# Design review of a nanobody against an MqsR family toxin

The target was a type II toxin-antitoxin system MqsR family toxin from Burkholderiales.

Target sequence: MAQPHGFKAVRAAVVAALLEGTYQHEARRHVDVKNLLATGEVSAVDLADLLRRSDGAGYTRSPLHGGLNIDCHILRASGWYVKFYFIDPVTIFISVHR

Starting nanobody (VHH), numbered sequentially along the chain: EVQLVESGGGLVQPGGSLTLSCAASGSVRFIQNMAWYRQAPGKKRELVAEISFAGRTDYMDSVKGRFTISRDNAKNSVYLQMNSLRAEDTAVYYCAAYVFTPDGPNSYHWGQGTLVTVSS

Computed backbone of the complex, before any changes:
């Protein structure tokens, strides 16, 4: 299982996932206004374009809970907040909102 | 090939505590969400608590402040700490998980349940 390292690799991987459709959303049973990609308010193509423009200044990375060596990534672009992690071959979005 | 096994149920007095455990075994690559449900006789099965892979939790209103869900992603396990137990908490408790496997489609799996009885 390959984990991208560094801002440019992380950005490239999440953009590729959006354009290829190899992503899922953190499962919820109720409408979740914190993920506007899941609700359809932002399209995968539009989000990929927004994320391509991000610089590394808004990028943060932190370990996920539970003892696995998987990081949670946050990218900020054009006022959007995008939070996700990678479980090859899919990317899992936690949050996509302004 | 994937099995969820609950443990920790039993008989407890009102005000008491129990910890439920659930472990996934078999060909498990990754578990996205894990949850505890319960079903009392004659009632619908209801979601008690849910925890995401990233650690976000959600609880039914009647258990907030009394129950705590947690997980250990390395062990593919979920736990429910139940404190200040009441008679209305009596039910069969079921573990549920959305499981990724190496070879098959991702799917929801359910355990067979563990009985919790809160009685004097």
């Amino acid at each position: 299982m390959a984990q991208p390292h560094g801002f440019k690799a992380v950005r490239a991987a999440v953009v590729a996932a959006l354009l290829e459709g190899t992503y899922q959303h953190e499962a919820r049973r109720h409408v979740d206004v914190k993920n506007l990609l899941a609700t359809g308010e932002v399209s995968a193509v539009d989000l990929a374009d927004l994320l391509r423009r991000s610089d590394g200044a808004g990028y943060t990375r932190s370990p996920l809970h539970g003892g696995l060596n998987i990081d949670c990534h946050i990218l900020r672009a054009s006022g959007w907040y995008v939070k996700f992690y990678f479980i090859d071959p899919v990317t899992i979005f936690i949050s996509v909102h302004r | 090939e994937v099995q969820l096994v609950e443990s920790g149920g039993g008989l407890v007095q009102p005000g008491g505590s129990l910890t439920l455990s659930c472990a996934a075994s078999g060909s498990v690559r990754f578990i996205q969400n894990m949850a505890w449900y319960r079903q009392a006789p004659g009632k619908k099965r209801e979601l008690v608590a849910e925890i995401s892979f990233a650690g976000r939790t959600d609880y039914m209103d009647s258990v907030k402040g009394r129950f705590t869900i947690s997980r250990d992603n390395a062990k593919n396990s979920v736990y429910l700490q139940m404190n200040s137990l009441r008679a209305e908490d009596t039910a069969v408790y079921y573990c549920a998980a959305y499981v990724f496997t190496p070879d098959g489609p991702n799917s929801y799996h359910w355990g067979q349940g563990t009985l919790v009885t809160v009685s004097s």

Every structure and binding outcome here was computed, and none was measured.

## Arg56→Asp

The starting design served as the first reference. Its CDR2 residue Arg56 formed a salt bridge with target Glu26 but lay near the like charge of target Arg28. On the matter of Arg56→Asp, predicted binding was essentially unaffected.

Asp56 paired with target Lys83 instead, while several other contacts shifted. One salt bridge may have compensated for the other. The reference kept arginine.

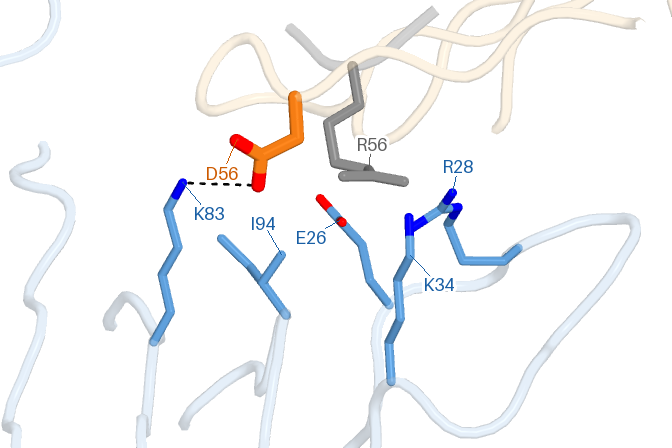
Arg56→Asp, with the old side chain in gray, the new one in orange, and target Glu26, Arg28 and Lys83 in blue. These views use one predicted model apiece and draw its polar contacts as dashes; the discussion ignores those that don't recur across predictions.

## Glu50→Trp, Ala54→Thr and Arg56→Tyr

In CDR2, Glu50 grazed target Ala27 and Arg29, Ala54 lightly touched target Glu26, Leu64 and Ile94, and Arg56 paired with Glu26. Once Glu50→Trp, Ala54→Thr and Arg56→Tyr were in the sequence, predicted affinity was lower.

The variant could not be placed reliably on the target and was dropped. Added bulk may have crowded the interface, but no single mutation could be blamed.

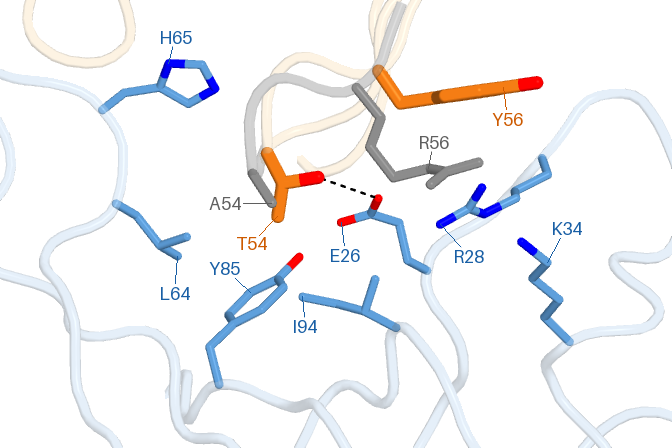
Ala54→Thr and Arg56→Tyr, with target Glu26, Arg28, Leu64 and Ile94.

## Asn33→Val

Asn33 in CDR1 hydrogen-bonded to the backbone of target Ala27. Within the binder, Asn33→Val did not appreciably alter modelled affinity.

Val33 only brushed target Arg28. Binder Gln32 gained a hydrogen bond to target Gln24, while binder Arg56 lost its salt bridge, among other shifts that may have balanced out. The mutation was not kept.

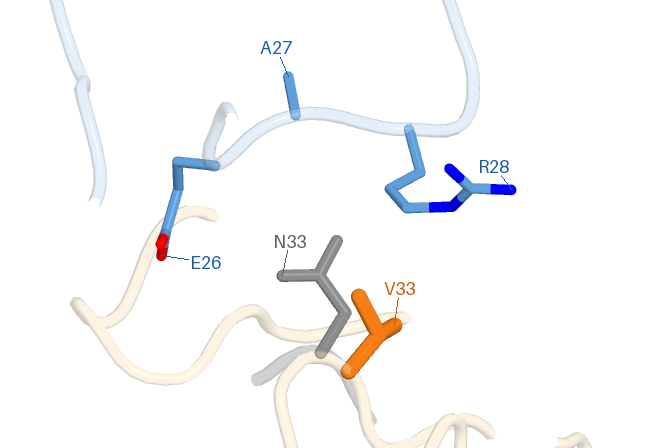
Asn33→Val beside target Glu26, Ala27 and Arg28.

## Asn33→Ala

Asn33→Ala replaced the same side chain, which bonded to target Ala27, with a methyl group. Introduced into the reference, it produced a loss in predicted binding.

No dependable binding geometry emerged, and asparagine stayed. Since valine also lacked the hydrogen bond yet was tolerated, lost side-chain volume was the likelier cause.

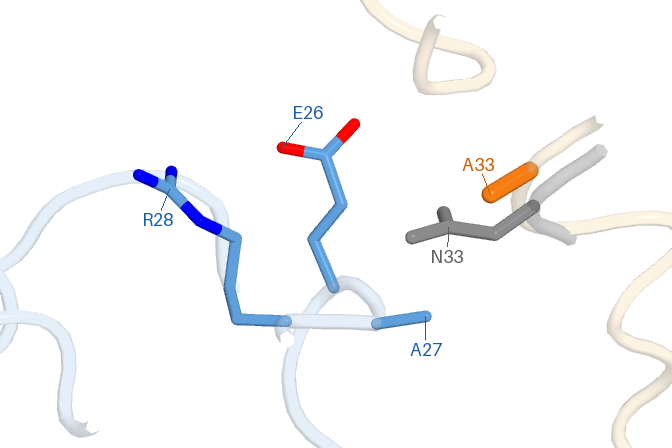
Asn33→Ala beside target Glu26, Ala27 and Arg28.

## Glu50→Met

Binder Glu50 made only glancing contact with target Ala27 and Arg29. Upon Glu50→Met, the complex was predicted to form less readily.

The variant's placement was uncertain, and it was set aside. Both variants lacking Glu50 had fared worse, suggesting that an acidic side chain suited the target loop carrying Arg28 and Arg29.

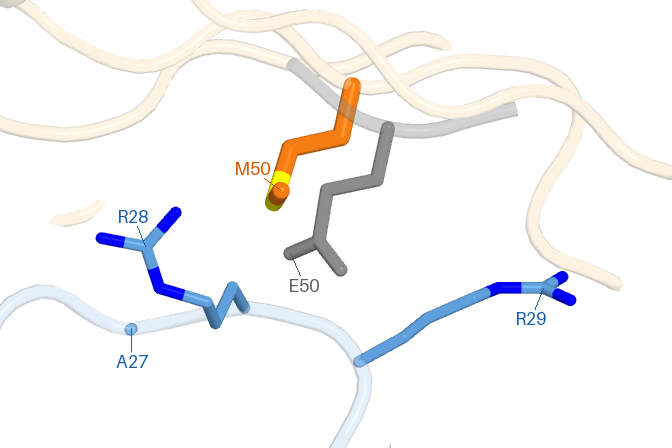
Glu50→Met with target Ala27, Arg28 and Arg29.

## Arg29→Asn, Phe53→Ile and Asn106→Thr

The binder's own Arg29, in CDR1, hydrogen-bonded to the backbone of target Asp88. Phe53 in CDR2 rested against target Leu64, Leu68, Ile70 and Tyr85, and Asn106 in CDR3 skimmed target Gln24. With Arg29→Asn, Phe53→Ile and Asn106→Thr together, computed binding suffered.

The model gave no trustworthy complex, and none of the mutations was kept. Removing an aromatic ring from a hydrophobic patch was a plausible cost, although it was not tested alone.

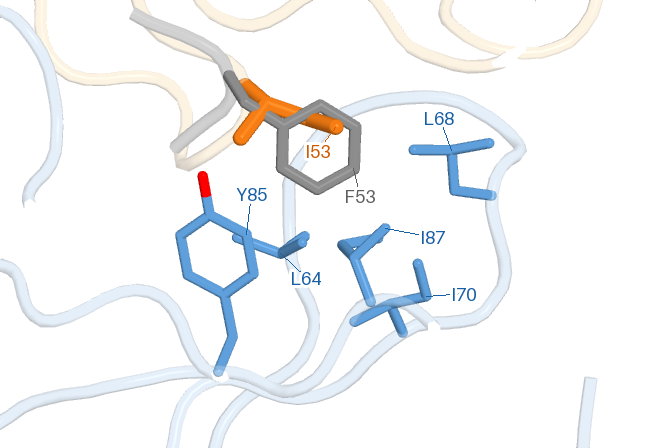
Phe53→Ile with target Leu64, Leu68, Ile70 and Tyr85.

## Ser52→Gly

Ser52 in CDR2 lay against target Glu26 and hydrogen-bonded to it. Once Ser52→Gly was in place, expected affinity was higher, and the variant became the reference.

Gly52 scarcely reached Glu26, and binder Phe53 lost contact with target Leu68 and Ile70, so these changes did not explain the gain. Removing the side chain perhaps let Glu26 approach the CDR2 main chain, as the Phe53 backbone bonded to it in the new reference.

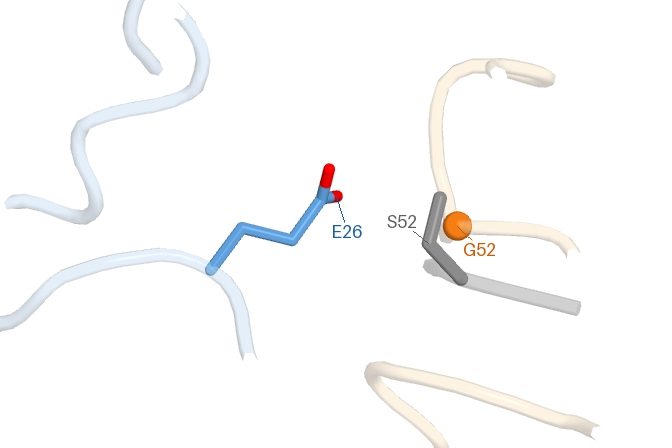
Ser52→Gly next to target Glu26.

## Asp58→Glu

Asp58 in CDR2 leaned on target His30. Lengthening it through Asp58→Glu left the binder's predicted affinity about the same.

Glu58 came near the like charge of target Asp32, while binder Phe53 regained target Leu68 and Ile70 and binder Ala54 met target Leu64. Better packing may have offset the repulsion. The reference kept aspartate.

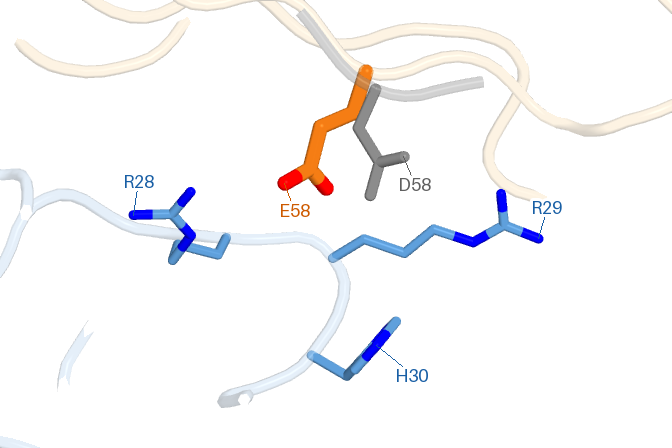
Asp58→Glu with target Arg28, Arg29 and His30.

## Arg29→Lys

Binder Arg29 donated a hydrogen bond to the backbone of target Asp88. With Arg29→Lys, the nanobody was predicted to bind more loosely than the reference.

Lys29 kept that bond, and binder Phe53 picked up target Leu68 and Ile70, so the contacts left the loss unexplained. Arginine, whose broad guanidinium group may have suited this loop better, was retained.

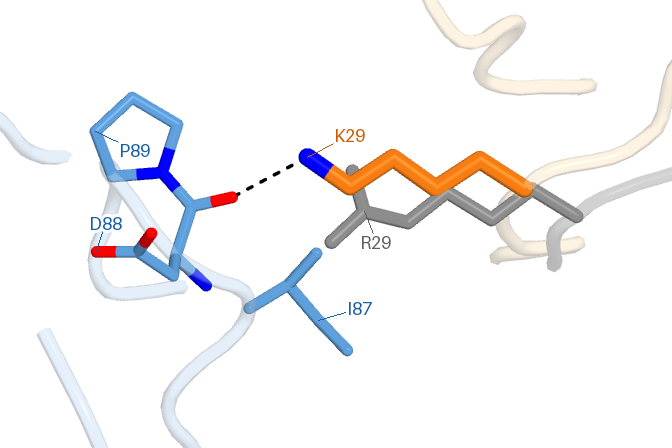
Binder Arg29→Lys with target Ile87, Asp88 and Pro89.

## Asp58→Ser

Asp58→Ser shortened and neutralized the binder side chain that touched target His30. Introduced into the reference, it weakened modelled binding.

The variant had no well-defined position on the target and was dropped. Given the tolerance for glutamate, this site probably needed negative charge or more reach than serine offered.

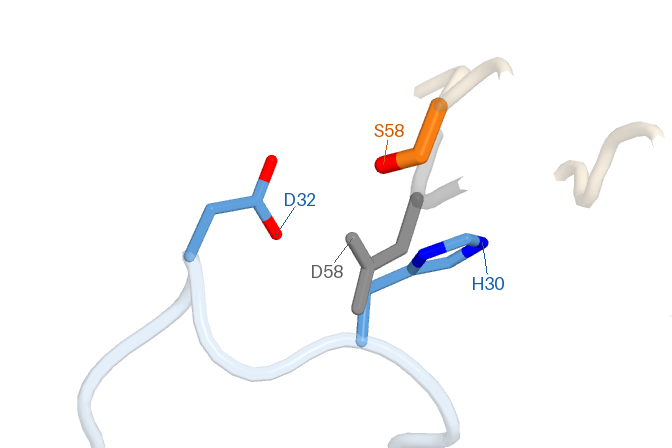
Asp58→Ser with target His30 and Asp32.

## Phe53→Tyr

Binder Phe53 contacted target Leu64 and Tyr85, and its backbone bonded to target Glu26. Upon Phe53→Tyr, the complex was expected to form more readily, and this variant became the reference.

Tyr53 kept the backbone bond and lay against target Leu64, Leu68 and Ile70. Binder Phe30 also reached Ile70, and the backbone of binder Ala54 bonded to Glu26. The hydroxyl may have favored a ring position that seated both loops better.

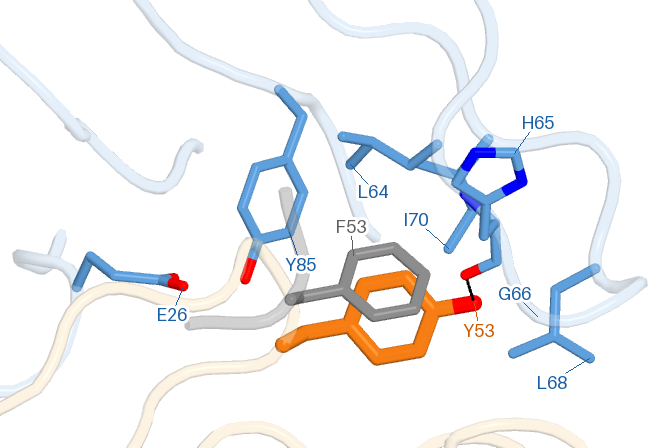
Phe53→Tyr with target Glu26, Leu64, Leu68, Ile70 and Tyr85.

## Phe30→Trp

Phe30 in CDR1 nestled among target Leu68, Ile70, Tyr85 and Ile87. In the case of Phe30→Trp, predicted binding suffered greatly.

No reliable arrangement of the complex was found. The larger indole probably did not fit the space that a phenyl ring filled, and phenylalanine stayed.

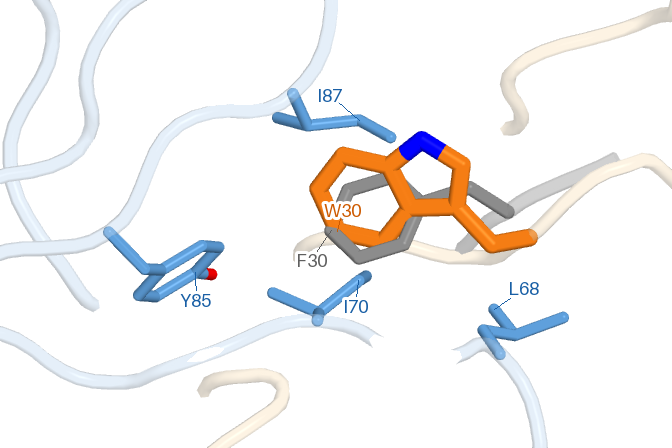
Phe30→Trp, laid onto the reference's pose, with target Leu68, Ile70, Tyr85 and Ile87.

## Gln32→Lys

Gln32 in CDR1 hydrogen-bonded to target Gln24 and touched target Ile92. With Gln32→Lys in the sequence, computed affinity was higher, and the mutation was carried forward.

Lys32 preserved both interactions and added a hydrogen bond to the backbone of target His25. Its long chain apparently covered Ile92 while delivering an amine to the target strand.

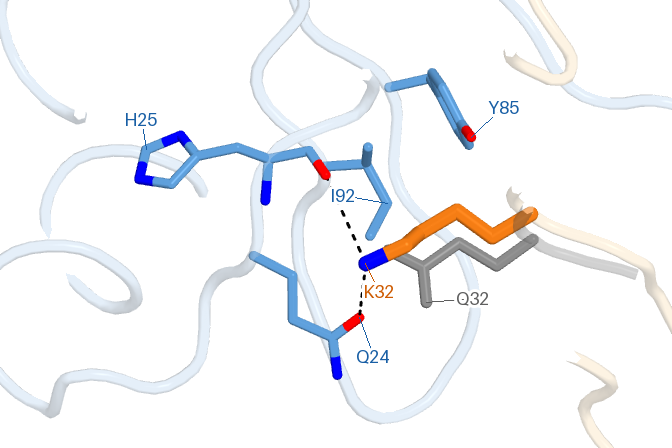
Gln32→Lys with target Gln24, His25 and Ile92.

## Tyr53→Phe

In this reference, binder Tyr53 bonded to the backbone of target His65, besides contacting target Glu26, Leu64, Leu68 and Ile70. The reversion Tyr53→Phe decreased the binder's predicted affinity.

Phe53 kept the other contacts and added target Tyr85, but lost the His65 bond. Tyrosine was retained, and its advantage in both backgrounds pointed to a useful role for the hydroxyl at the edge of the hydrophobic patch.

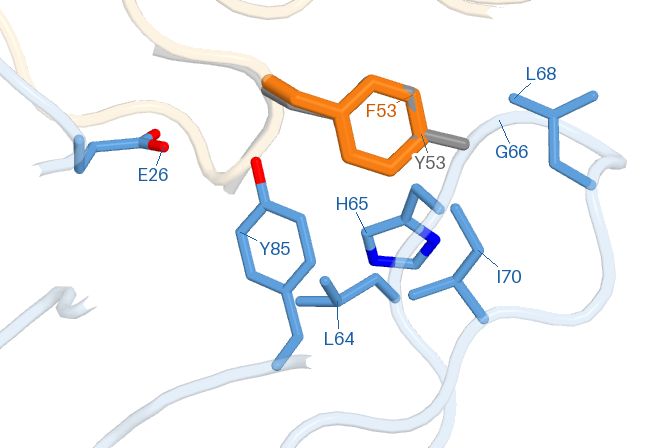
Tyr53→Phe with target Leu64, His65, Leu68, Ile70 and Tyr85.

## Asp58→Glu alongside Lys32 and Tyr53

Binder Asp58 now rested against target Arg29. With Asp58→Glu, the nanobody was modelled to bind about as tightly as the reference.

Glu58 again approached the negative charge of target Asp32, and its extra length seemed to bring no net benefit. The reference was unchanged.

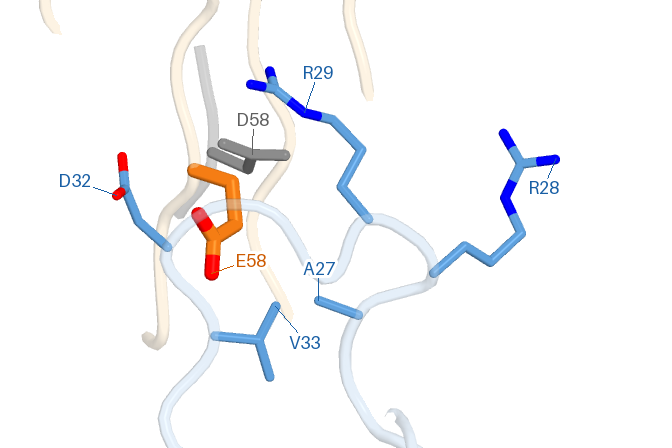
Asp58→Glu with target Arg29, Asp32 and Val33.

## Lys32→Ile

Binder Lys32 bonded to target Gln24 and the His25 backbone while lying across target Ile92. Introduced into the reference, Lys32→Ile produced a large loss in predicted binding.

Ile32 touched target Glu26 but made none of lysine's contacts, and binder Phe30 lost target Ile70. Unlike glutamine or lysine, the short, branched side chain could not donate a hydrogen bond, which likely explained the loss. Lysine stayed.

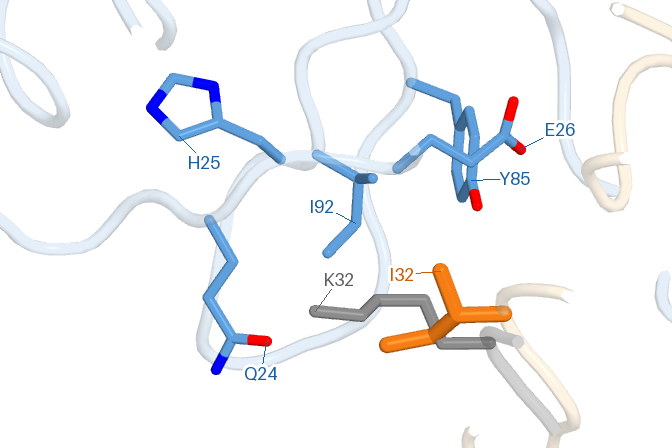
Lys32→Ile with target Gln24, His25, Glu26 and Ile92.

## Arg56→Gly, Asp58→Glu and Ser107→Gly

Binder Arg56 now touched target Ile94, binder Asp58 touched target Arg29, and Ser107 in CDR3 had no consistent partner. Upon Arg56→Gly, Asp58→Glu and Ser107→Gly, the complex was predicted to form more readily, and all three entered the reference.

Glu58 lay along target Arg29, His30 and Asp32 and bonded to the backbone of target Val31, Asp32 and Val33, despite the nearby like charge. Gly56 made only faint contact, and Gly107 had none that lasted. Binder Lys32 and Glu50 also gained contacts. Because Glu58 alone had been neutral, removing Arg56 may have let it settle against the loop, but neither glycine was tested separately.

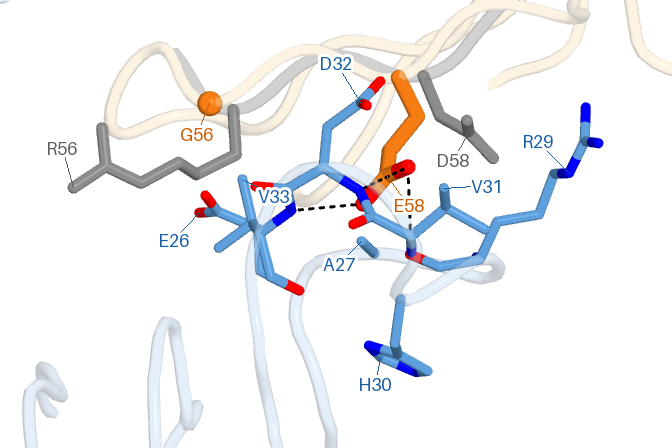
Asp58→Glu and Arg56→Gly with target Glu26, Arg29, His30, Val31, Asp32 and Val33.

## Gly52→Ser

Binder Gly52 had only slight contact with target Glu26. As for the reversion Gly52→Ser, predicted binding suffered.

Ser52 again touched and bonded to Glu26, and other hydrogen bonds appeared. However, binder Lys32 lost packing against target His25 and Glu26, and framework Leu47 parted from target Arg29. Serine may have gained its bond at the expense of the surrounding fit, and glycine was kept.

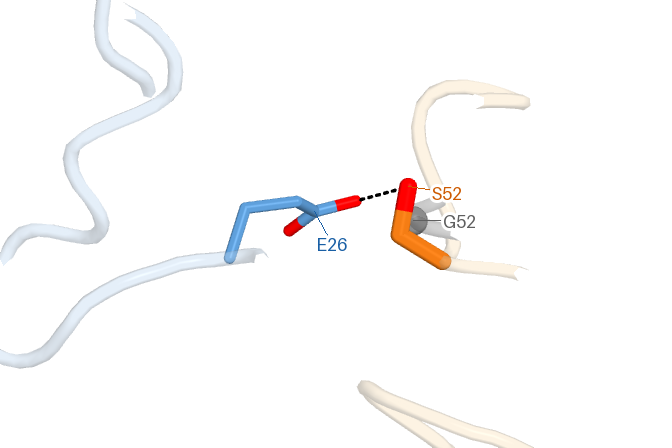
Gly52→Ser next to target Glu26.

## Gln32→Lys, Ser52→Gly, Phe53→Tyr, Arg56→Gly, Asp58→Glu and Ser107→Gly combined

The best design carried these six mutations. It ranked far above the start in predicted binding, and its interface was modelled with confidence.

Final sequence: EVQLVESGGGLVQPGGSLTLSCAASGSVRFIKNMAWYRQAPGKKRELVAEIGYAGGTEYMDSVKGRFTISRDNAKNSVYLQMNSLRAEDTAVYYCAAYVFTPDGPNGYHWGQGTLVTVSS

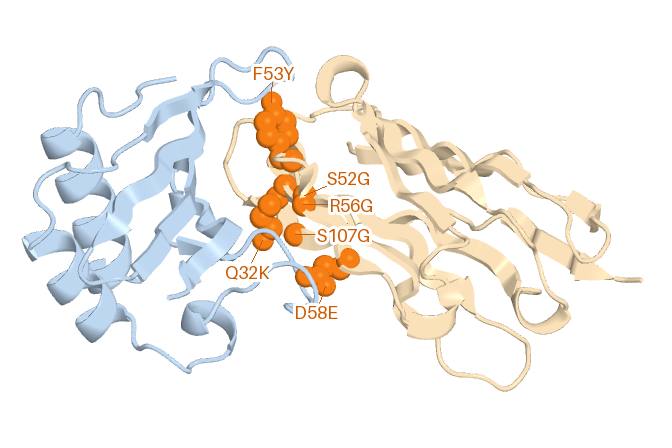
The whole final complex, with the target in pale blue, the binder in pale orange, and side chains that differ from the start as orange spheres.

## What the predictions favored

On the target's hydrophobic patch of Leu64, Leu68, Ile70, Tyr85 and Ile87, the predictions favored single aromatic rings: phenylalanine at binder position 30 and tyrosine at 53, which could also bond to the backbone of target His65.

Elsewhere they favored long polar side chains that reached the target's backbone. Binder Arg29 bonded to target Asp88, binder Lys32 to target His25, binder Glu50 to target Arg28 and Arg29, and binder Glu58 to target Val31 through Val33. Glutamate at 58 came out ahead of aspartate only in the company of Gly56 and Gly107. Glycine was preferred at 52, probably because it left room for target Glu26 to meet the CDR2 backbone, and position 56 did not need a positive charge. Binder Tyr37, Lys64, Tyr98, Phe100 and Tyr108 also made contacts but were never varied.

The predictions weighed most heavily against tryptophan at binder position 30 and isoleucine at 32. They also disfavored lysine at 29, alanine at 33, methionine at 50, and serine at 52 or 58.